Side-chain substitutions in a nanobody directed at an AtuA-like protein

The target was an AtuA-like ferredoxin-fold domain-containing protein from Bacillota.

Target sequence: MKVQLKDIAHGRCGDKSDTSNICIYARKPEYYAAMEQQLTADRVRRHFEGLVFGDVTRYELPQLDGFNFVMHHALDGGATRSLRLDTLGKCMEAALLRMEIELDT

Starting nanobody, numbered sequentially: EVQLLESGGGEVQPGGSLRLSCAASGSTISTYSMSWYRQAPGKQREWVSTITANGYPKYAESVKGRFTISRDNAKNTLYLQMSSLRAEDTAVYYCARPRGRYDSLRSGSQYWGQGTLVTVKP

Predicted complex (target, then binder):
Amino acid sequence: MKVQLKDIAHGRCGDKSDTSNICIYARKPEYYAAMEQQLTADRVRRHFEGLVFGDVTRYELPQLDGFNFVMHHALDGGATRSLRLDTLGKCMEAALLRMEIELDT
Amino acid sequence: EVQLLESGGGEVQPGGSLRLSCAASGSTISTYSMSWYRQAPGKQREWVSTITANGYPKYAESVKGRFTISRDNAKNTLYLQMSSLRAEDTAVYYCARPRGRYDSLRSGSQYWGQGTLVTVKP
Repeated sequence: MKVQLKDIAHGRCGDKSDTSNICIYARKPEYYAAMEQQLTADRVRRHFEGLVFGDVTRYELPQLDGFNFVMHHALDGGATRSLRLDTLGKCMEAALLRMEIELDT
Repeated sequence: EVQLLESGGGEVQPGGSLRLSCAASGSTISTYSMSWYRQAPGKQREWVSTITANGYPKYAESVKGRFTISRDNAKNTLYLQMSSLRAEDTAVYYCARPRGRYDSLRSGSQYWGQGTLVTVKP
């Protein structure tokens, strides 16, 4: 069964300097394994190809049924980065939550 | 080729205990979340428990406090200790391991064992 990530999880974003983070938390603990399998750092990097200019690192937060994706995009938007990073982070969160996840139930 | 083989099922009286094992071969389980599912006759398969790669256990509400998931990475084996068993726990129990990273492939499914039957007699 294919679902959008927003249907099984919720997100929060944050920015510091040249980095953004997007936390994604499963709505139920049973979704964690599917998210762990399918919501990989590589898939997130490809999802944002052209917007993210470096590595994407996934930190696992199993106690919270969630993941934190940390990414760099400082080279995009240089001189106005603080305002653009805030807006970009919110757009990236919304875009990430539209990603398809397969549930094997 | 990854294979999962469940064992330890059987018949038990209400309130009894059983320990299920899932032996993995063809790949390590140490870097994966491992899960138990169950399917009663005529019902959909339901999630029972998951233990994360770093050892954090998660349980369905219906089994919390009665079941304990654990893993022995050196033996490449997943366990489910079941206690205070009830008639509604009667099912075929399956272990599952993710097929790895979902990478635009056709399937985001898991490897499944063949199952082991647990019967709790009334």

All structures and binding effects described here were predicted by computation, and none was measured in a laboratory.

The first mutant carried p.Arg101Tyr + p.Tyr102Thr + p.Ser107Asp in the binder's CDR3. Arg101 had grazed target Gln37 and Thr40, Tyr102 had rested against target Gln38 and Arg43, and Ser107 had brushed target Glu102. Predicted recognition was better, and this mutant became the parent sequence. Tyr101 lightly touched target Gln37 and Arg46, while Thr102 and Asp107 had no lasting partners. Binder Ser109 gained hydrogen bonds to the backbone of target Glu102 and Asp104, suggesting that the loop had settled differently, although no single substitution could be credited.

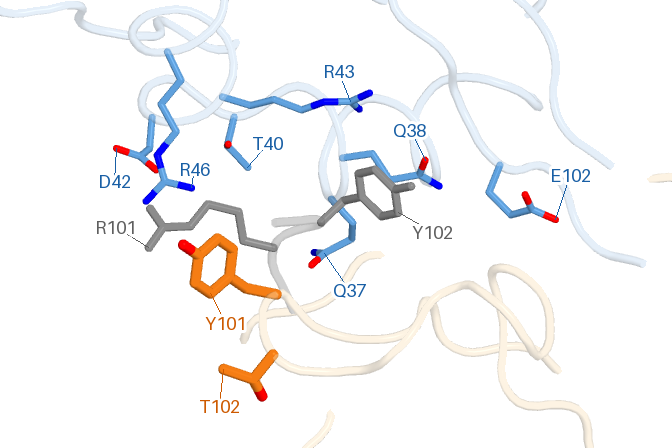
Substitutions p.Arg101Tyr + p.Tyr102Thr near target Gln37, Gln38, Arg43 and Arg46, with old side chains gray, new ones orange and target residues blue. Dashes in these pictures mark polar contacts in a single prediction; some don't hold up in repeat predictions, and the text doesn't count them.

Substitution p.Gly100Ala added a methyl group where CDR3 had skimmed target Gln37. Computed affinity fell far below that of the parent sequence, and no reliable binding arrangement emerged. The loop may have needed glycine's small size or backbone freedom.

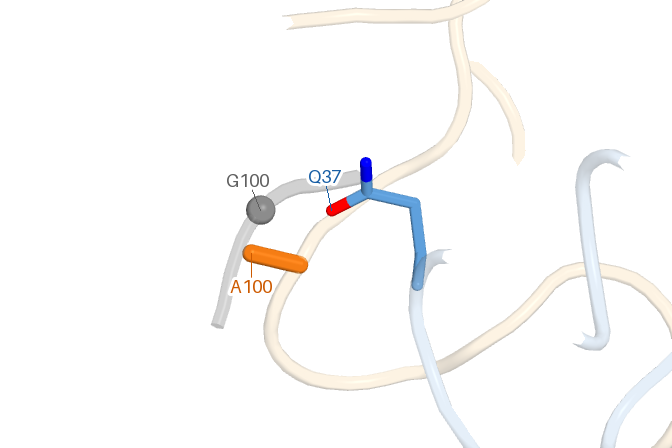
Substitution p.Gly100Ala, overlaid on the parent pose beside target Gln37.

Next, p.Arg99Asp reversed the charge of a CDR3 residue in marginal contact with target Gln37. The binder was expected to bind much less tightly and could not be placed with confidence. So slight a contact did not explain the loss, though added negative charge may have suited this acidic target poorly.

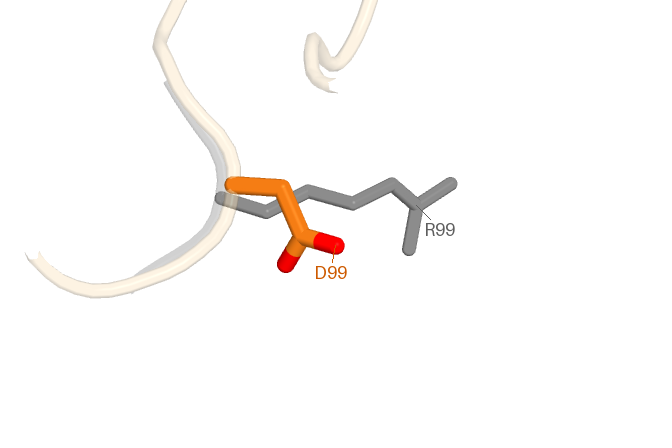
Substitution p.Arg99Asp, overlaid on the parent pose, with no target residue near enough to draw.

In CDR1, p.Tyr32His replaced a ring that had leaned on target Gln37. Modelled recognition improved, and the substitution was carried forward. His32 only grazed target Glu36 and Gln37, but the backbone of binder Ala53 gained a hydrogen bond to that glutamate. The smaller ring may have let the neighbouring loop approach.

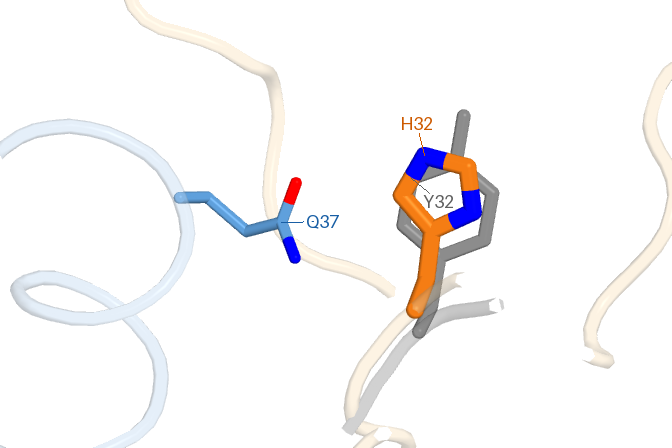
Substitution p.Tyr32His beside target Gln37.

Substitution p.Tyr101Asp removed a CDR3 ring that by now lay against target Gln38 and Arg43, its backbone hydrogen-bonded to that of target Gln37. Predicted affinity declined steeply, leaving no dependable model of the complex. Aspartate probably could not cover the same surface, and it brought negative charge toward a region bordered by target glutamates.

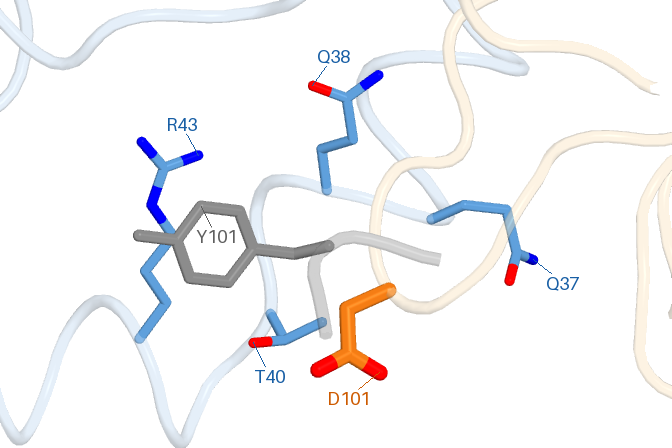
Substitution p.Tyr101Asp, overlaid on the parent pose near target Gln37, Gln38 and Arg43.

The mutant p.Thr50Ala + p.Gly100Phe altered a CDR2 residue just touching target Ala33 and the CDR3 glycine beside target Gln37. Much weaker binding was expected, and the contacts were uncertain. Since alanine alone had been poorly tolerated at position 100, the bulkier phenylalanine was a plausible cause.

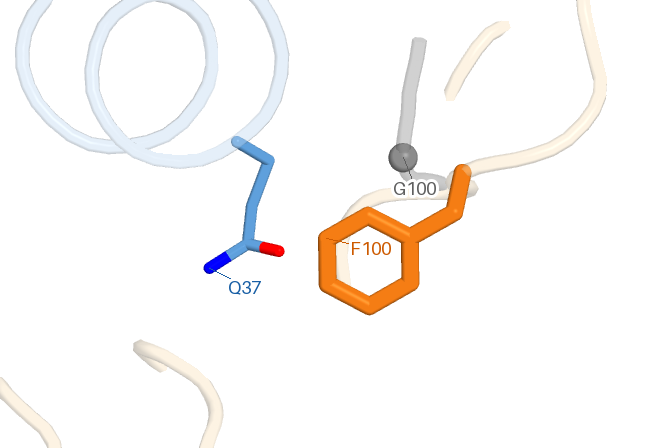
Substitution p.Gly100Phe, overlaid on the parent pose beside target Gln37.

In CDR3, p.Pro98Gln + p.Gly108Ser + p.Gln110Asn came together. Pro98 had sat against target Ala33 and Gln37, Gly108 had brushed target Glu102 and Asp104, and Gln110 had hydrogen-bonded to the backbone of that aspartate. Predicted recognition was far poorer, with no convincing complex. A changed loop shape or the shorter reach of asparagine could have been responsible.

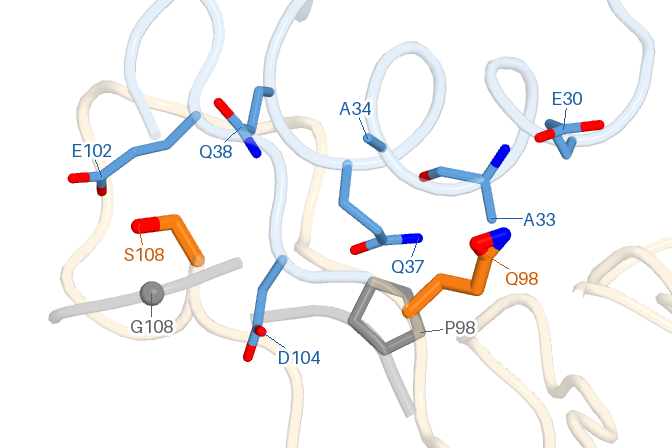
Substitutions p.Pro98Gln + p.Gly108Ser, overlaid on the parent pose near target Ala33, Gln37, Glu102 and Asp104.

The mutant p.Ser33Arg + p.Thr52Val + p.Tyr56Thr spanned CDR1 and CDR2. Ser33 had contacted target Ala33 and hydrogen-bonded to target Glu36, Thr52 had met target Tyr32, and Tyr56 had covered target Pro62 and Gln63. Computed affinity dropped sharply, and the binder's position was unresolved. Arginine may have been too large for the serine's site despite its complementary charge, while threonine offered less surface than tyrosine.

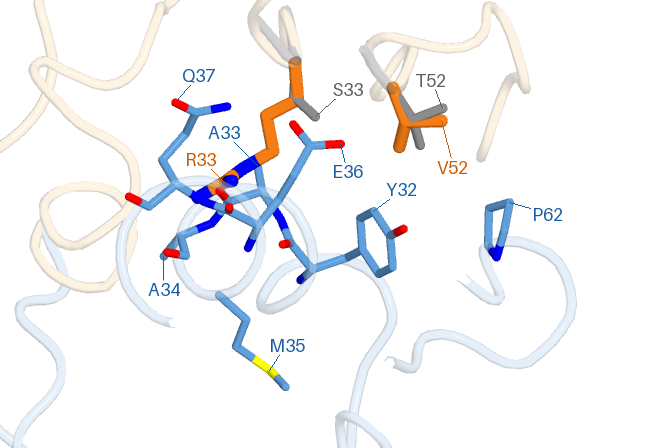
Substitutions p.Ser33Arg + p.Thr52Val, overlaid on the parent pose near target Tyr32, Ala33, Glu36 and Pro62.

Another mutant combined p.Lys58Ile + p.Ser109Phe + p.Gln110Arg. Lys58 in CDR2 had touched target Tyr32, hydrogen-bonded to the backbone of target Pro62 and formed a salt bridge with target Asp65. Ser109 and Gln110 had bonded to the target backbone along Glu102 to Asp104. The binder was expected to bind far less tightly, and no trustworthy interface was obtained. Isoleucine and phenylalanine lacked the polar groups those bonds required, which probably contributed.

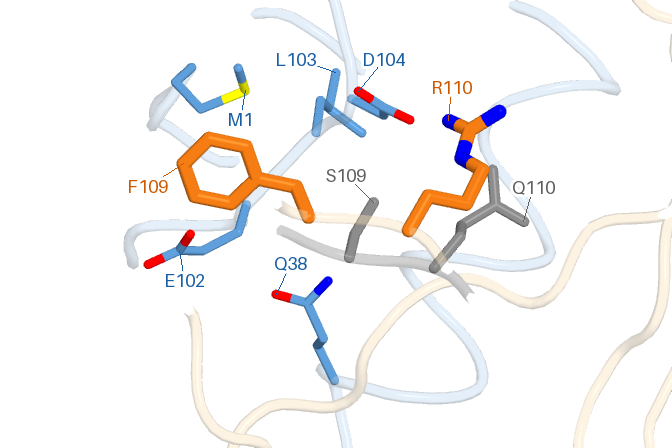
Substitutions p.Ser109Phe + p.Gln110Arg near target Glu102, Leu103 and Asp104.

On its own, p.Gln110Arg replaced the amide that had bonded to the backbone of target Asp104. Modelled recognition was much poorer, again without a secure placement. This substitution was thus sufficient for a large loss. Fit apparently mattered more here than a positive charge near an acidic residue.

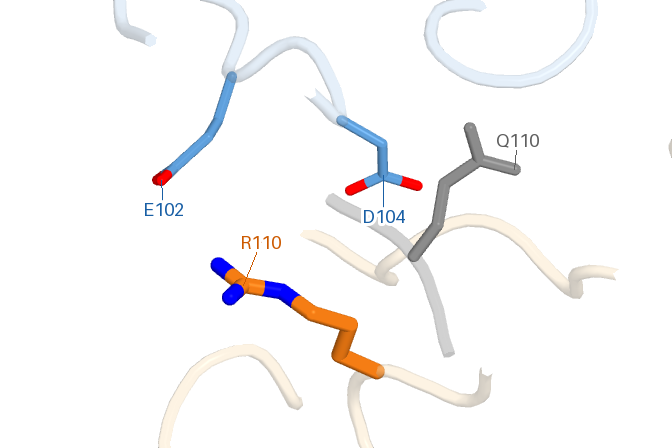
Substitution p.Gln110Arg near target Glu102 and Asp104.

The mutant p.Pro98Ala + p.Tyr101Arg + p.Gln110Gly changed the proline against target Ala33 and Gln37, the tyrosine against target Gln38 and Arg43, and the glutamine bonded to target Asp104. Predicted affinity lay far below that of the parent sequence. New contacts could not be assigned, but losing proline and gaining glycine may have loosened CDR3.

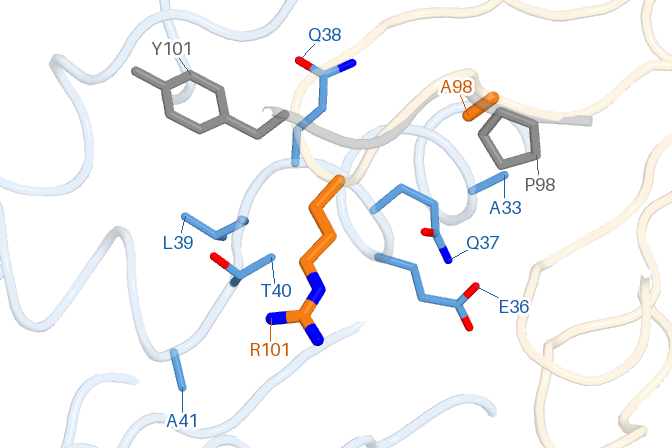
Substitutions p.Pro98Ala + p.Tyr101Arg, overlaid on the parent pose near target Ala33, Gln37 and Gln38.

Substitution p.His32Val exchanged the CDR1 histidine that had grazed target Glu36 and Gln37. Tighter binding was expected, and this mutant became the parent sequence. Val32 nestled against target Gln37, binder Thr52 gained contact with target Pro62, and binder Ser109 made further hydrogen bonds to target Asp104. Compact valine seemed to restore the packing of tyrosine without its bulk.

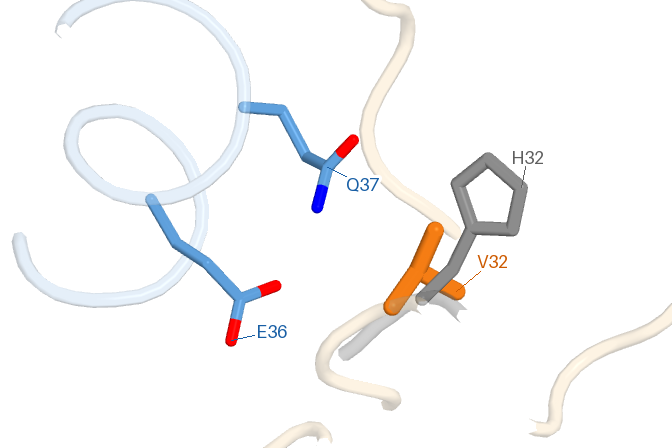
Substitution p.His32Val beside target Glu36 and Gln37.

In p.Thr52Asn + p.Gln110Lys, the replaced threonine had lain against target Tyr32 and Pro62, while the glutamine had rested on target Asp104 and bonded to it through the binder backbone. Predicted recognition was far poorer, with no reliable pose. Lysine may have shared arginine's difficulty at position 110, though the effect of asparagine was not isolated.

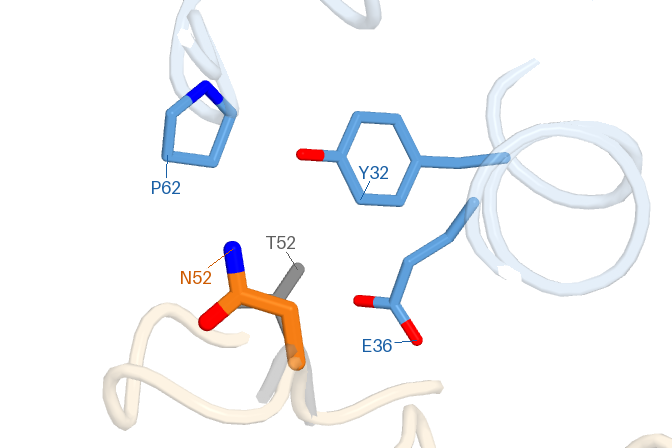
Substitution p.Thr52Asn, overlaid on the parent pose near target Tyr32, Glu36 and Pro62.

Substitution p.Ser35Met lengthened a CDR1 side chain that had scarcely reached target Ala33. Computed affinity declined greatly, and the complex was ill defined. There was probably too little room for methionine, either against the target helix or within the binder.

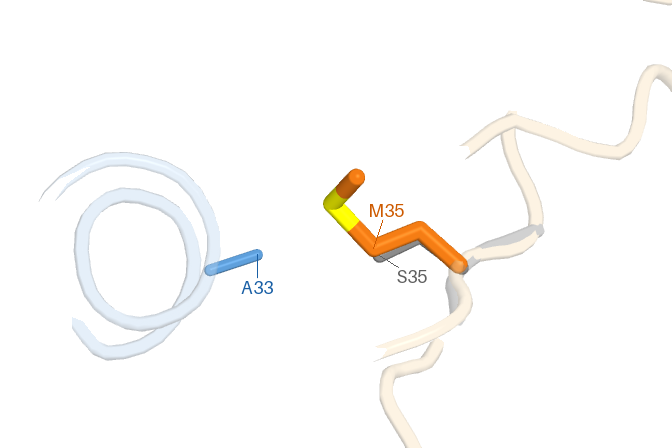
Substitution p.Ser35Met, overlaid on the parent pose beside target Ala33.

In CDR2, p.Ala53Lys changed a residue whose backbone had hydrogen-bonded to target Glu36. The binder was expected to bind about as tightly, and the parent sequence was retained. Lys53 lay along target Glu36 and formed a salt bridge with target Glu60, but also approached target Arg58. Binder Pro98 lost its packing with target Ala33, as did binder Ser109 with target Leu103. These losses and the nearby like charge may have offset the salt bridge.

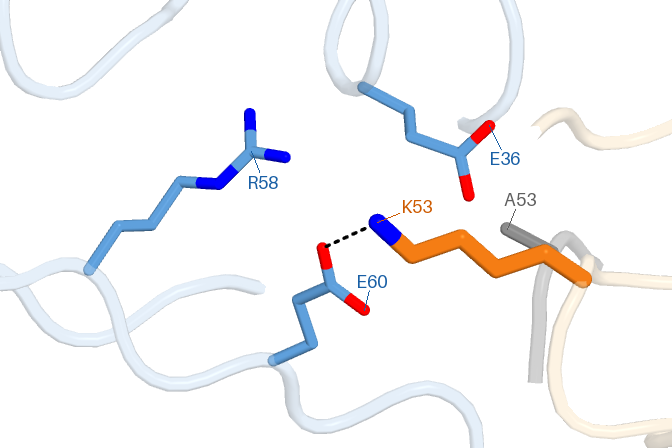
Substitution p.Ala53Lys near target Glu36, Arg58 and Glu60.

The mutant p.Asn54Gly + p.Gln110Met altered a CDR2 residue at the edge of target Pro62 and the glutamine against target Asp104. Modelled recognition was much poorer, and no clear interface formed. This agreed with a preference for glutamine at position 110, although glycine could also have unsettled CDR2.

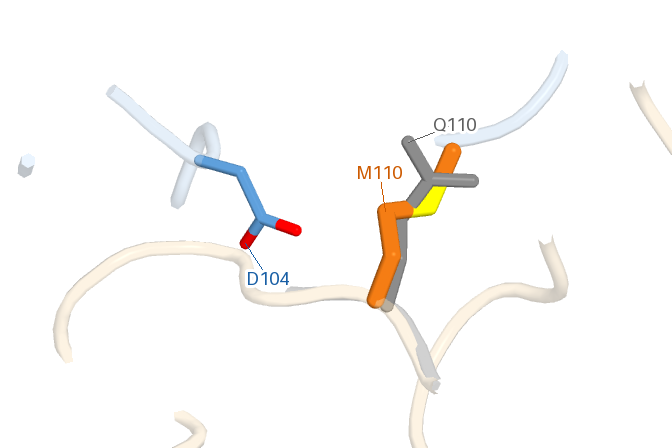
Substitution p.Gln110Met, overlaid on the parent pose beside target Asp104.

Next, p.Ser33Met + p.Tyr56Arg replaced the serine bonded to target Glu36 and the ring covering target Pro62 and Gln63. Predicted affinity fell steeply, without a credible binding geometry. Loss of the serine hydroxyl or of aromatic packing against proline could each have accounted for it.

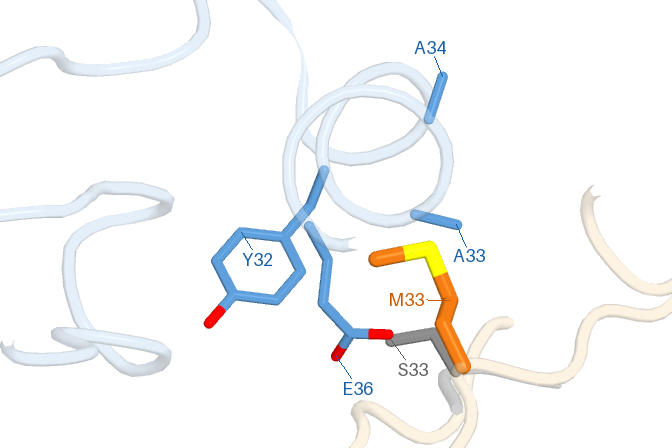
Substitution p.Ser33Met, overlaid on the parent pose near target Tyr32, Ala33 and Glu36.

In p.Ser35Ile + p.Pro98His + p.Leu105Arg, the serine had brushed target Ala33, the proline had fitted against target Ala33 and Gln37, and the CDR3 leucine had contacted target Glu102. Far weaker binding was expected, and the binder could not be positioned reliably. Larger residues at positions 35 and 98 may have crowded the target helix.

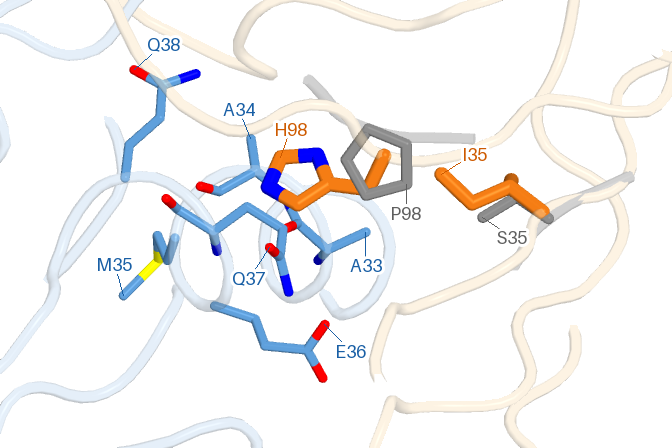
Substitutions p.Ser35Ile + p.Pro98His, overlaid on the parent pose near target Ala33, Ala34 and Gln37.

The mutant p.Ala53Lys + p.Asp107Ser changed the alanine whose backbone had bonded to target Glu36 and a CDR3 aspartate with no stable partner. Predicted recognition was better, and both substitutions were kept. Lys53 again paired with target Glu60 near target Arg58, Ser107 made no lasting contact, and binder Gln110 lost its packing against target Asp104. Because lysine alone had been neutral, the return to serine appeared to supply the gain in this background. The contacts did not explain why, but removing a negative charge may have eased repulsion from the target.

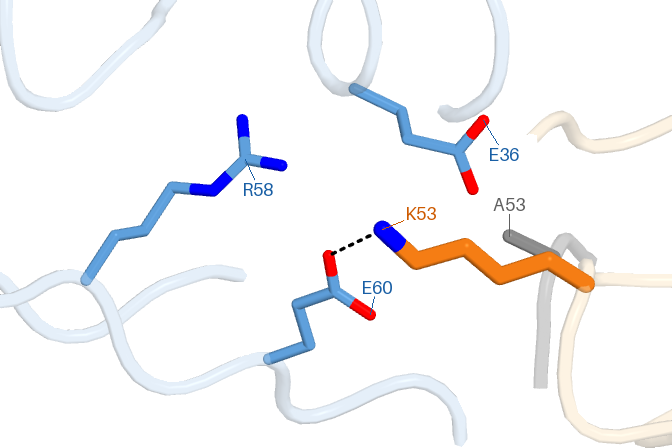
Substitution p.Ala53Lys beside target Glu36, Arg58 and Glu60.

This mutant was the best of the series, with a confidently modelled interface and far better predicted binding than the starting nanobody. Its net changes were p.Tyr32Val + p.Ala53Lys + p.Arg101Tyr + p.Tyr102Thr.

Final sequence: EVQLLESGGGEVQPGGSLRLSCAASGSTISTVSMSWYRQAPGKQREWVSTITKNGYPKYAESVKGRFTISRDNAKNTLYLQMSSLRAEDTAVYYCARPRGYTDSLRSGSQYWGQGTLVTVKP

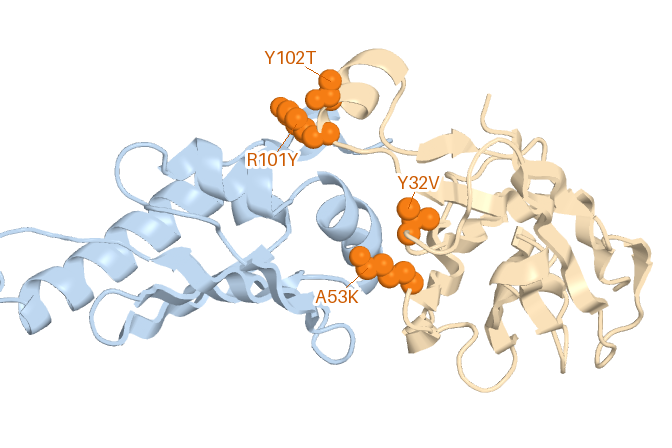
The whole final complex, with the target pale blue, the binder pale orange and side chains that differ from the start as orange spheres.

Against the target's helical surface at Ala33, Glu36 and Gln37, the predictions favored compact binder residues: valine at 32, a hydrogen-bonding serine at 33 and proline at 98. Aromatic residues flanked them, with framework Trp47 on target Pro29 and Glu30, Tyr56 on target Pro62 and Gln63, and Tyr101 on target Gln38, Arg43, Glu100 and Ile101. Binder Lys58 paired with target Asp65, while Ser109, Gln110 and framework Trp112 supplied hydrogen bonds around target Asp104. Several of these roles rested on modelled contacts rather than isolated substitutions.

The predictions disfavored added bulk at binder positions 35 and 100, aspartate at 99, 101 and probably 107, and every mutant that replaced Gln110. Added positive charge was accommodated at position 53, within reach of target Glu60, but the modelled interface appeared to depend more on close fit and well-placed hydrogen bonds than on opposite charge alone.